The target is the ribosomal RNA small subunit methyltransferase NEP1 from Pleistophoridae.

Target sequence: MTKKIFFVIQEAPFAGTEKHRITQSRPSAPARPDITHHILLTIIDSPLYKANKCKVYIKTVNNILVEINEGTRIPRTMTRFMGLMRDVLRKLRIKSEDKTLMRVIKSKMDFPPGAVKIGMSHEGERICNEHFAADNVVLYVSAKQRGEDRFEDTDIRMKVSDYELSGAAAVGKAIYFIEGMLDIF

Starting minibinder sequence: SDFDFDLDDDDQNAAEFTLWLLRQAKQNGNLTEETKQNALDLLYFIFSGEGISDEKIEEIFQELIKKVESQ

Structure prediction before any mutation:
């Protein structure tokens, strides 16, 4: 039975403007960092996170890996969240009282051996207890603003509804399911 | 690598990190127009908040591209 959940919020867009282009073929689409922010708030507000049962990574569209340490609070407003992300991408580390809260990782995400990697896709199998049989589970949730995420690095695709949901809504339902399994209330 | 752009320490670190990203892309065979555009977008995201002009950001970017392509 799962002891730790690692969330990977992937394809997270923070940068991109229409006004600075290398090529003239088409402009970049405006970034939708609110998708990532909403997913993060859903995770950090959960009993699962407050019980110290999960850790969060962000993988940006630039393939930058940001590690968020357990118990770290995320600004609730979009303006402050963007300021925090600018700071961590500029300084590579955010500390408070000599504890690292967030940092950019130059290495691969290193999960415990035997961790099961699950992509949260509406085309996956319905969520069930067997998905969480391993001690460690990595839940990949897409912050992609357009198109489908293939979750190519995952072993299993899993859905929480027959309806297509926002990433935040899907994560909220998965967390509720996991909290029930772990008797976290 | 030192940059002759009079950047503070944090801005210098950001520029060097962006260079590192570009070098990783090249090492993996993925130094494309798209990955270069993503790097430029990142520089604008970071440096525009620091009051660095668009012209100087472009200058920094071109120097990073020069460095990564010369290795």
């Amino acid at each position: 039975m799962t002891k730790k959940i690692f969330f990977v919020i992937q394809e997270a867009p923070f940068a991109g403007t229409e006004k600075h282009r290398i090529t003239q073929s088409r402009p970049s689409a405006p970034a939708r960092p609110d998708i990532t922010h909403h997913i993060l708030l859903t995770i950090i507000d959960s009993p699962l996170y407050k019980a110290n049962k999960c850790k969060v990574y962000i993988k940006t569209v630039n393939n930058i890996l940001v590690e968020i340490n357990e118990g770290t609070r995320i600004p609730r407003t979009m303006t402050r969240f963007m300021g925090l992300m600018r700071d961590v991408l500029r300084k590579l580390r955010i500390k408070s009282e000599d504890k690292t809260l967030m940092r950019v990782i130059k290495s691969k995400m290193d999960f415990p051996p035997g961790a099961v990697k699950i992509g949260m896709s509406h085309e996956g199998e319905r969520i069930c207890n067997e998905h969480f049989a391993a001690d460690n589970v990595v839940l990949y949730v897409s912050a992609k603003q357009r198109g489908e995420d293939r979750f190519e690095d995952t072993d299993i695709r899993m859905k929480v509804s027959d309806y297509e949901l926002s990433g935040a809504a899907a994560v909220g339902k998965a967390i509720y399911f996991i909290e029930g399994m772990l008797d976290i209330f | 690598s030192d940059f002759d752009f009079d950047l503070d320490d944090d801005d210098q670190n950001a520029a060097e990190f962006t260079l590192w990203l570009l070098r990783q892309a090249k090492q993996n065979g993925n130094l494309t127009e798209e990955t270069k555009q993503n790097a430029l977008d990142l520089l604008y995201f970071i440096f525009s908040g620091e009051g660095i002009s668009d012209e100087k950001i472009e200058e920094i970017f071109q120097e990073l591209i020069k460095k990564v392509e010369s290795q």

All structures here are models, and the effects on binding are computed estimates that no experiment has tested.

## Lysine at 42

What happens if we mutate the binder from L to K at position 42? Predicted affinity falls sharply. L42, in the second helix, rests against the target's I64, and lysine still reaches that residue. The likely cost is placing a charge against a hydrophobic side chain. The starting design remains the parent sequence.

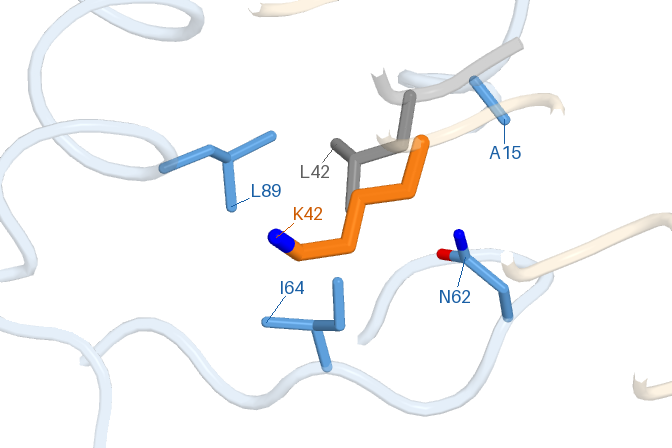
L to K at position 42 near target I64 and L89, with the old side chain gray, the new one orange and target residues blue. Throughout, dashed lines are the polar contacts of just the one model drawn; some don't hold up in repeat predictions, and the text doesn't count them.

## Glutamine at 50

What does E to Q at position 50 do? The calculation shows no real preference. This loop residue loses its salt bridge to the target's R90 but stays in contact with it. Binder D8, D10 and D11 also pair with R90, which may make this charge dispensable. We keep E50.

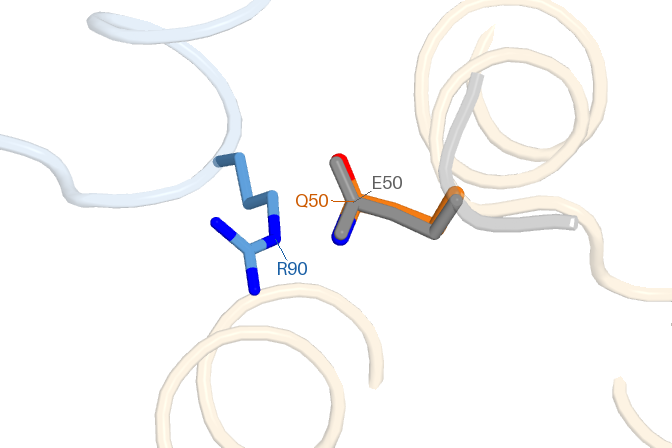
E to Q at position 50, beside target R90.

## Arginine at 13

How about N to R at position 13, in the first helix? This mutation is predicted to strengthen binding. Asparagine only grazes the target's R90, whereas arginine lies against target K91 and L92. Its long side chain probably supplies packing that asparagine is too short to make. This design becomes the parent sequence.

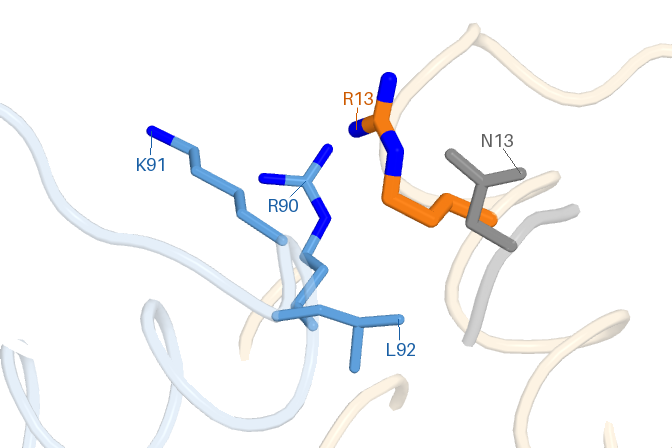
N to R at position 13, with target R90, K91 and L92.

## Phenylalanine at 44

What follows from Y to F at position 44? Predicted affinity holds about level. Y44, in the second helix, leans on the target's H20. Without the hydroxyl, the ring has no consistent partner, and binder R13 also leaves target K91. Neither contact seems essential, and the parent sequence stands.

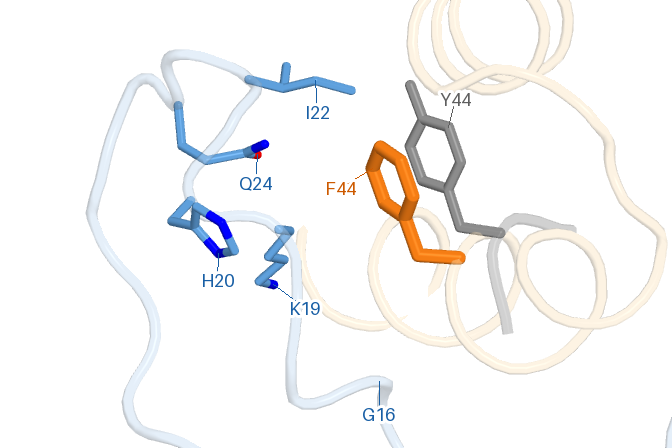
Y to F at position 44, near target K19 and H20.

## Leucine at 38

Suppose we change N to L at position 38? The calculation strongly disfavors it. In the parent sequence, this second-helix asparagine hydrogen bonds to the target's R26, which a leucine side chain cannot do. The mutant cannot be placed reliably on the target, so a need for polarity here is only an inference.

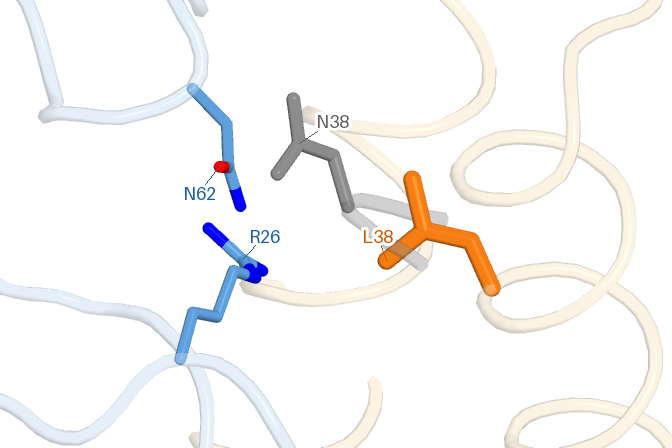
N to L at position 38, overlaid on the earlier design's pose, with target R26 and N62.

## Glutamate at 8

Does D to E at position 8 make a difference? It is predicted to weaken binding. D8, in the loop before the first helix, forms a salt bridge with the target's R90. Glutamate has the same charge but finds no lasting contact, and binder R13 loses target K91. The extra methylene may put the carboxylate out of position.

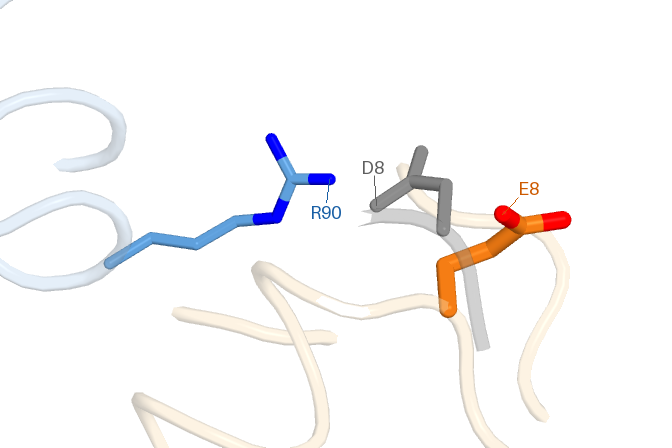
D to E at position 8, beside target R90.

## Leucine at 41

What do we get from D to L at position 41? There is little change in predicted affinity. D41, in the second helix, touches the target's A15 and G16 and forms a salt bridge with its R26. Leucine retains only G16, and binder Y44 loses target H20. The contacts do not explain why these losses cost so little. We keep D41.

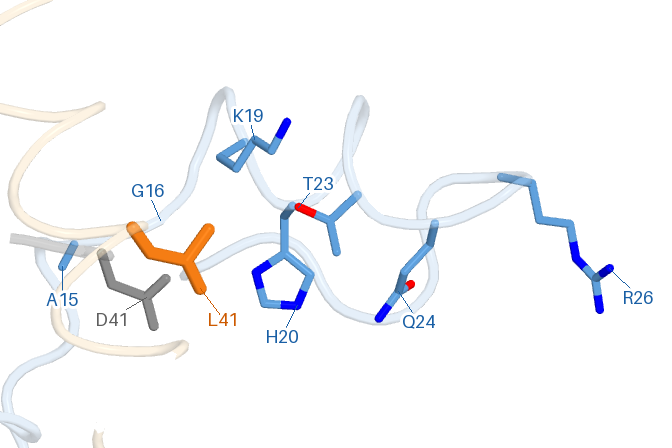
D to L at position 41, with target A15, G16 and R26.

## Aspartate at 20

And W to D at position 20? Predicted affinity falls. This first-helix tryptophan lies against the target's K106. Aspartate could in principle pair with lysine, but it makes no sustained contact, suggesting that reach and a broad surface matter more than opposite charge. Elsewhere, binder L42 gains target N62 while binder R13 loses target K91.

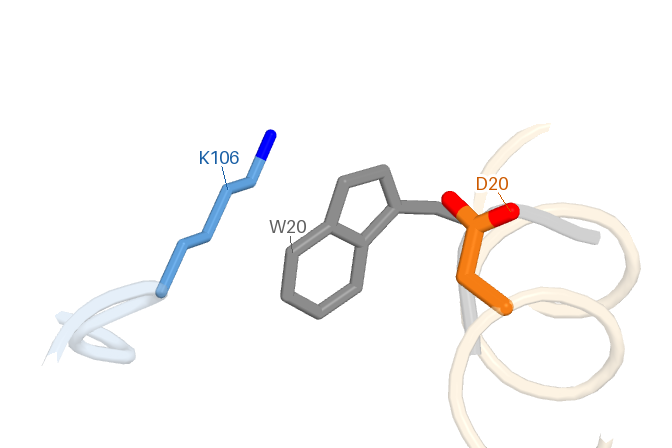
W to D at position 20, beside target K106.

## Phenylalanine at 46

How does the design respond to I to F at position 46? The calculation rates it about the same. Like isoleucine, phenylalanine in this second-helix position contacts the target's L89 and R90, and it adds backbone hydrogen bonds with R86 and R90.

The binder also shifts. Its N38 and L42 reach target V61 and N62, respectively, and its S48 gains a backbone hydrogen bond with R86, but its D8 and D10 lose their salt bridges to R90. Gains and losses plausibly cancel, and I46 stays.

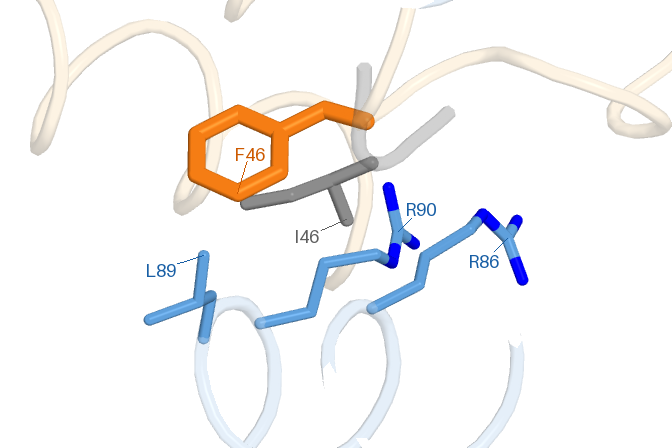
I to F at position 46, with target R86, L89 and R90.

## Glutamate at 41

What about D to E at position 41? Predicted binding is essentially unchanged. Glutamate keeps the contact with target A15 and forms a backbone-to-backbone hydrogen bond with G16, but gives up the salt bridge to R26. Since leucine is also tolerated, that bridge appears optional. The parent sequence stays as it is.

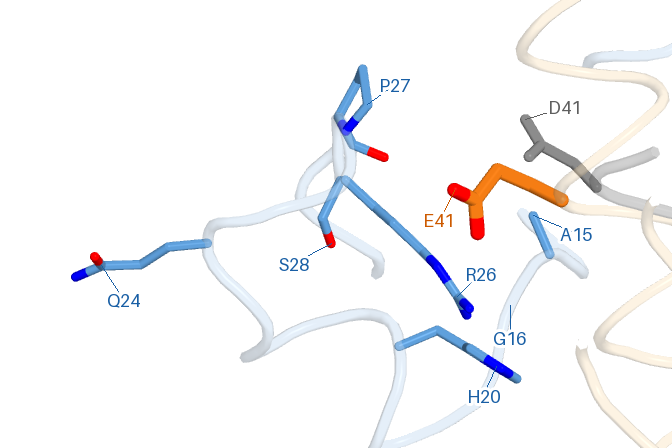
D to E at position 41, with target A15, G16 and R26.

## Lysine at 13

Where does R to K at position 13 take us? The mutation is disfavored by the calculation. Lysine preserves the positive charge but fails to hold arginine's contacts with target K91 and L92. With asparagine also doing less well, arginine's length and flat guanidinium group seem more useful than charge alone.

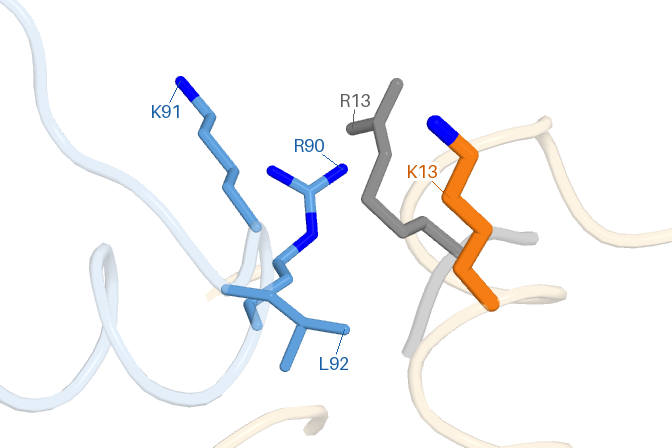
R to K at position 13, with target R90, K91 and L92.

## Lysine at 45

What if we make F to K at position 45? It is predicted to weaken binding greatly. F45, in the second helix, nestles among the target's F14, A15, M82, M85, R86 and L89, with a backbone hydrogen bond to R86. The lysine design has no dependable modeled position on the target. Presumably a flexible, charged chain cannot replace a ring in this largely hydrophobic pocket.

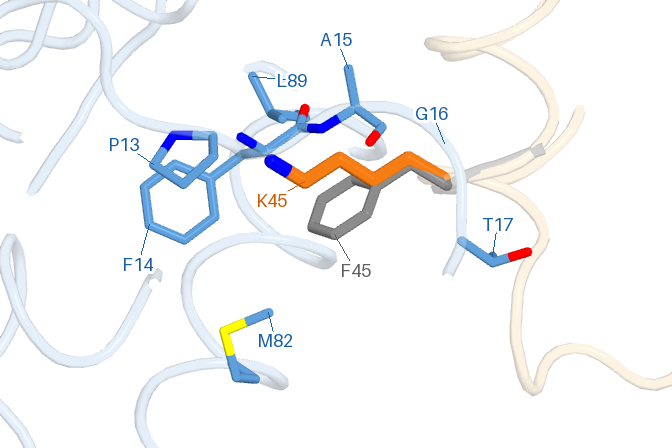
F to K at position 45, overlaid on the earlier design's pose, with target F14, A15, M82 and L89.

## Serine at 49

Is there an effect from G to S at position 49? Predicted affinity hardly moves. Both residues only brush the target's R86 from this binder loop, so the added hydroxyl apparently finds little to do. We retain glycine.

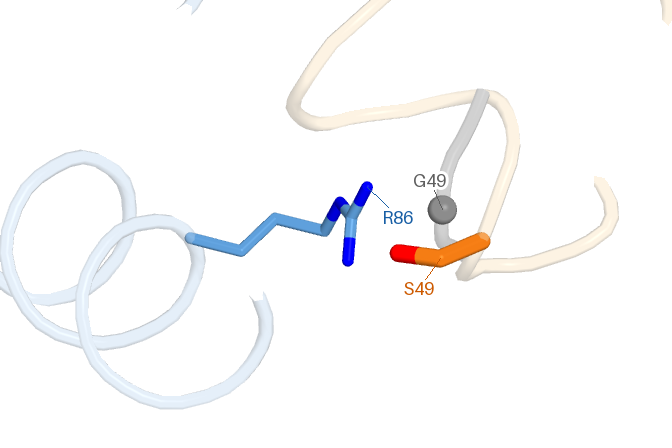
G to S at position 49, near target R86.

## Phenylalanine at 42

What comes of L to F at position 42? The calculation disfavors it. Phenylalanine keeps leucine's contact with target I64 and reaches L89 too, so the contacts alone do not explain the result. The ring may fit awkwardly. Together with the lysine design, this suggests a preference for a nonpolar side chain of moderate size.

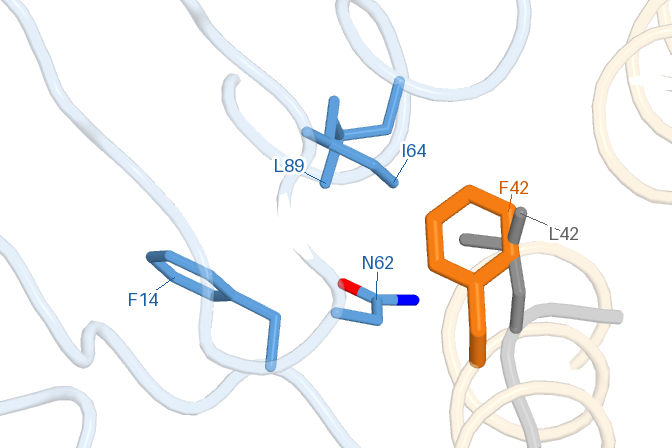
L to F at position 42, with target I64 and L89.

## Position 50 with R13 present

What does E to Q at position 50 do now that the parent sequence carries R13? Predicted affinity stays about where it was. Glutamine remains against target R90 without the salt bridge, and binder R13 loses target K91. E50 also lies close to the target's negatively charged D87, so neutralizing it may remove a repulsion along with an attraction. E50 remains.

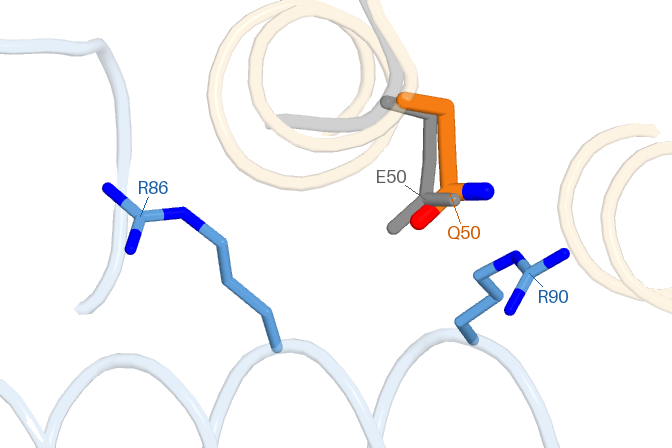
E to Q at position 50, with target R86 and R90.

## Tryptophan at 45

How does F to W at position 45 fare? Predicted affinity drops. Tryptophan touches the same target pocket residues as phenylalanine but loses the backbone hydrogen bond with R86, while binder I46 and S48 gain such bonds to it. The larger ring may sit less comfortably, though it is far less damaging in the calculation than lysine.

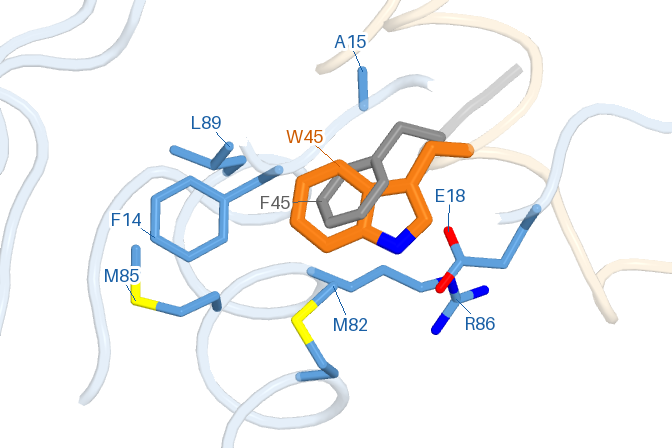
F to W at position 45, among target F14, A15, M82, M85, R86 and L89.

## Asparagine at 21

What happens with L to N at position 21? The design is favored by the calculation. In the first helix, leucine's contact with target I64 gives way to a hydrogen bond from asparagine to the backbone of target N62.

Other contacts rearrange. Binder N38 reaches target V61, binder D41 forms a salt bridge with target R21, binder L42 trades target I64 for N62, and binder R13 lets go of target K91. The new hydrogen bond may settle the binder against the loop containing N62. We carry N21 into the parent sequence alongside R13.

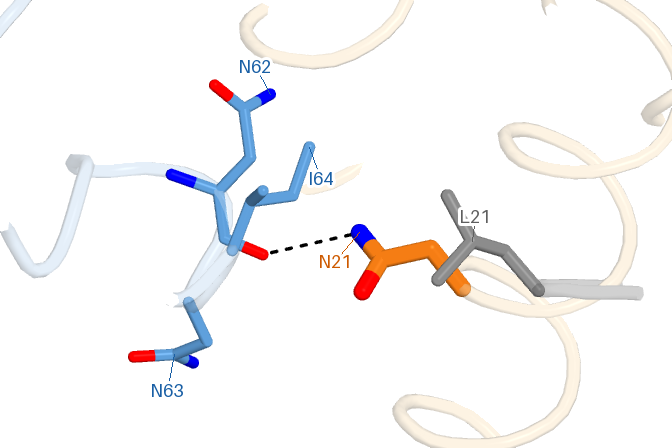
L to N at position 21, with target N62, N63 and I64.

## Position 44 with N21 present

With N21 in place, what does Y to F at position 44 do? The calculation is again indifferent. The ring gives up target H20 and only skims G16. Binder D41 loses its salt bridge to target R21, and binder D54, in the third helix, stops resting against H20. These contacts seem to contribute little, and we keep Y44.

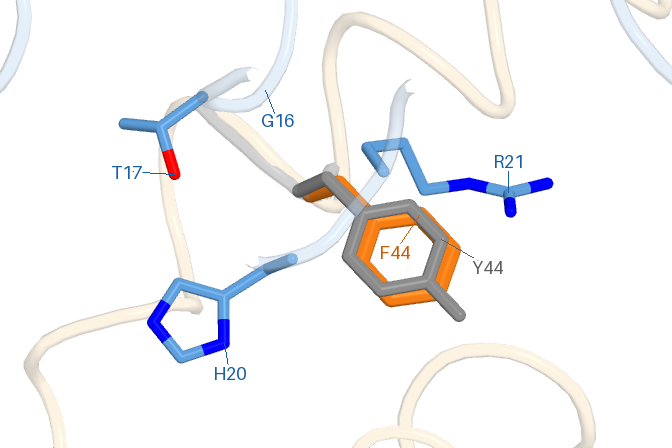
Y to F at position 44, with target G16, H20 and R21.

## What the predictions favor

The best design overall combines N to R at position 13 with L to N at position 21. Its modeled interface is confident, and it is predicted to bind much more strongly than the starting design.

Final sequence: SDFDFDLDDDDQRAAEFTLWNLRQAKQNGNLTEETKQNALDLLYFIFSGEGISDEKIEEIFQELIKKVESQ

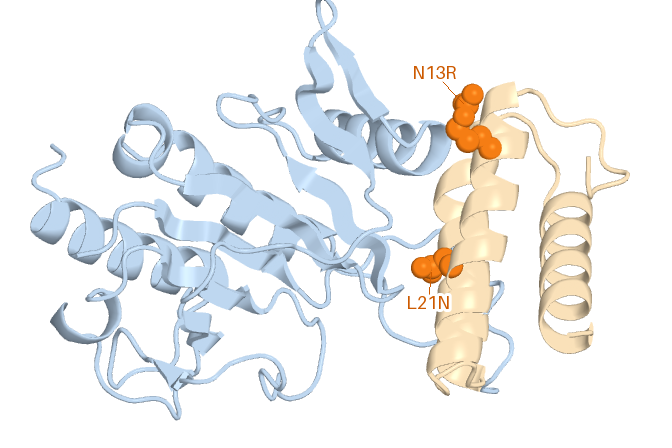
The final complex, with the target pale blue, the binder pale orange and the side chains that differ from the start as orange spheres.

So what does this target want? The predictions favor phenylalanine at binder position 45, filling the pocket lined by target F14, M82, M85 and L89, with leucine at 42 and polar asparagine at 38. Along the first helix, they favor arginine at 13 against target L92, tryptophan at 20 against K106, and asparagine at 21 bonding to the N62 backbone. Binder F17 also contacts target I64, L92, V104 and K106, though its contribution is untested.

Acidic binder residues surround target R90, with aspartate preferred over glutamate at 8. Positions 41, 44, 46, 49 and 50 tolerate the mutations tried, without predicted gain. The calculations argue most strongly against lysine at 42 or 45 and leucine at 38. They also disfavor bulkier side chains at 42 and 45, aspartate at 20, and treating residues of equal charge as interchangeable at 8 or 13.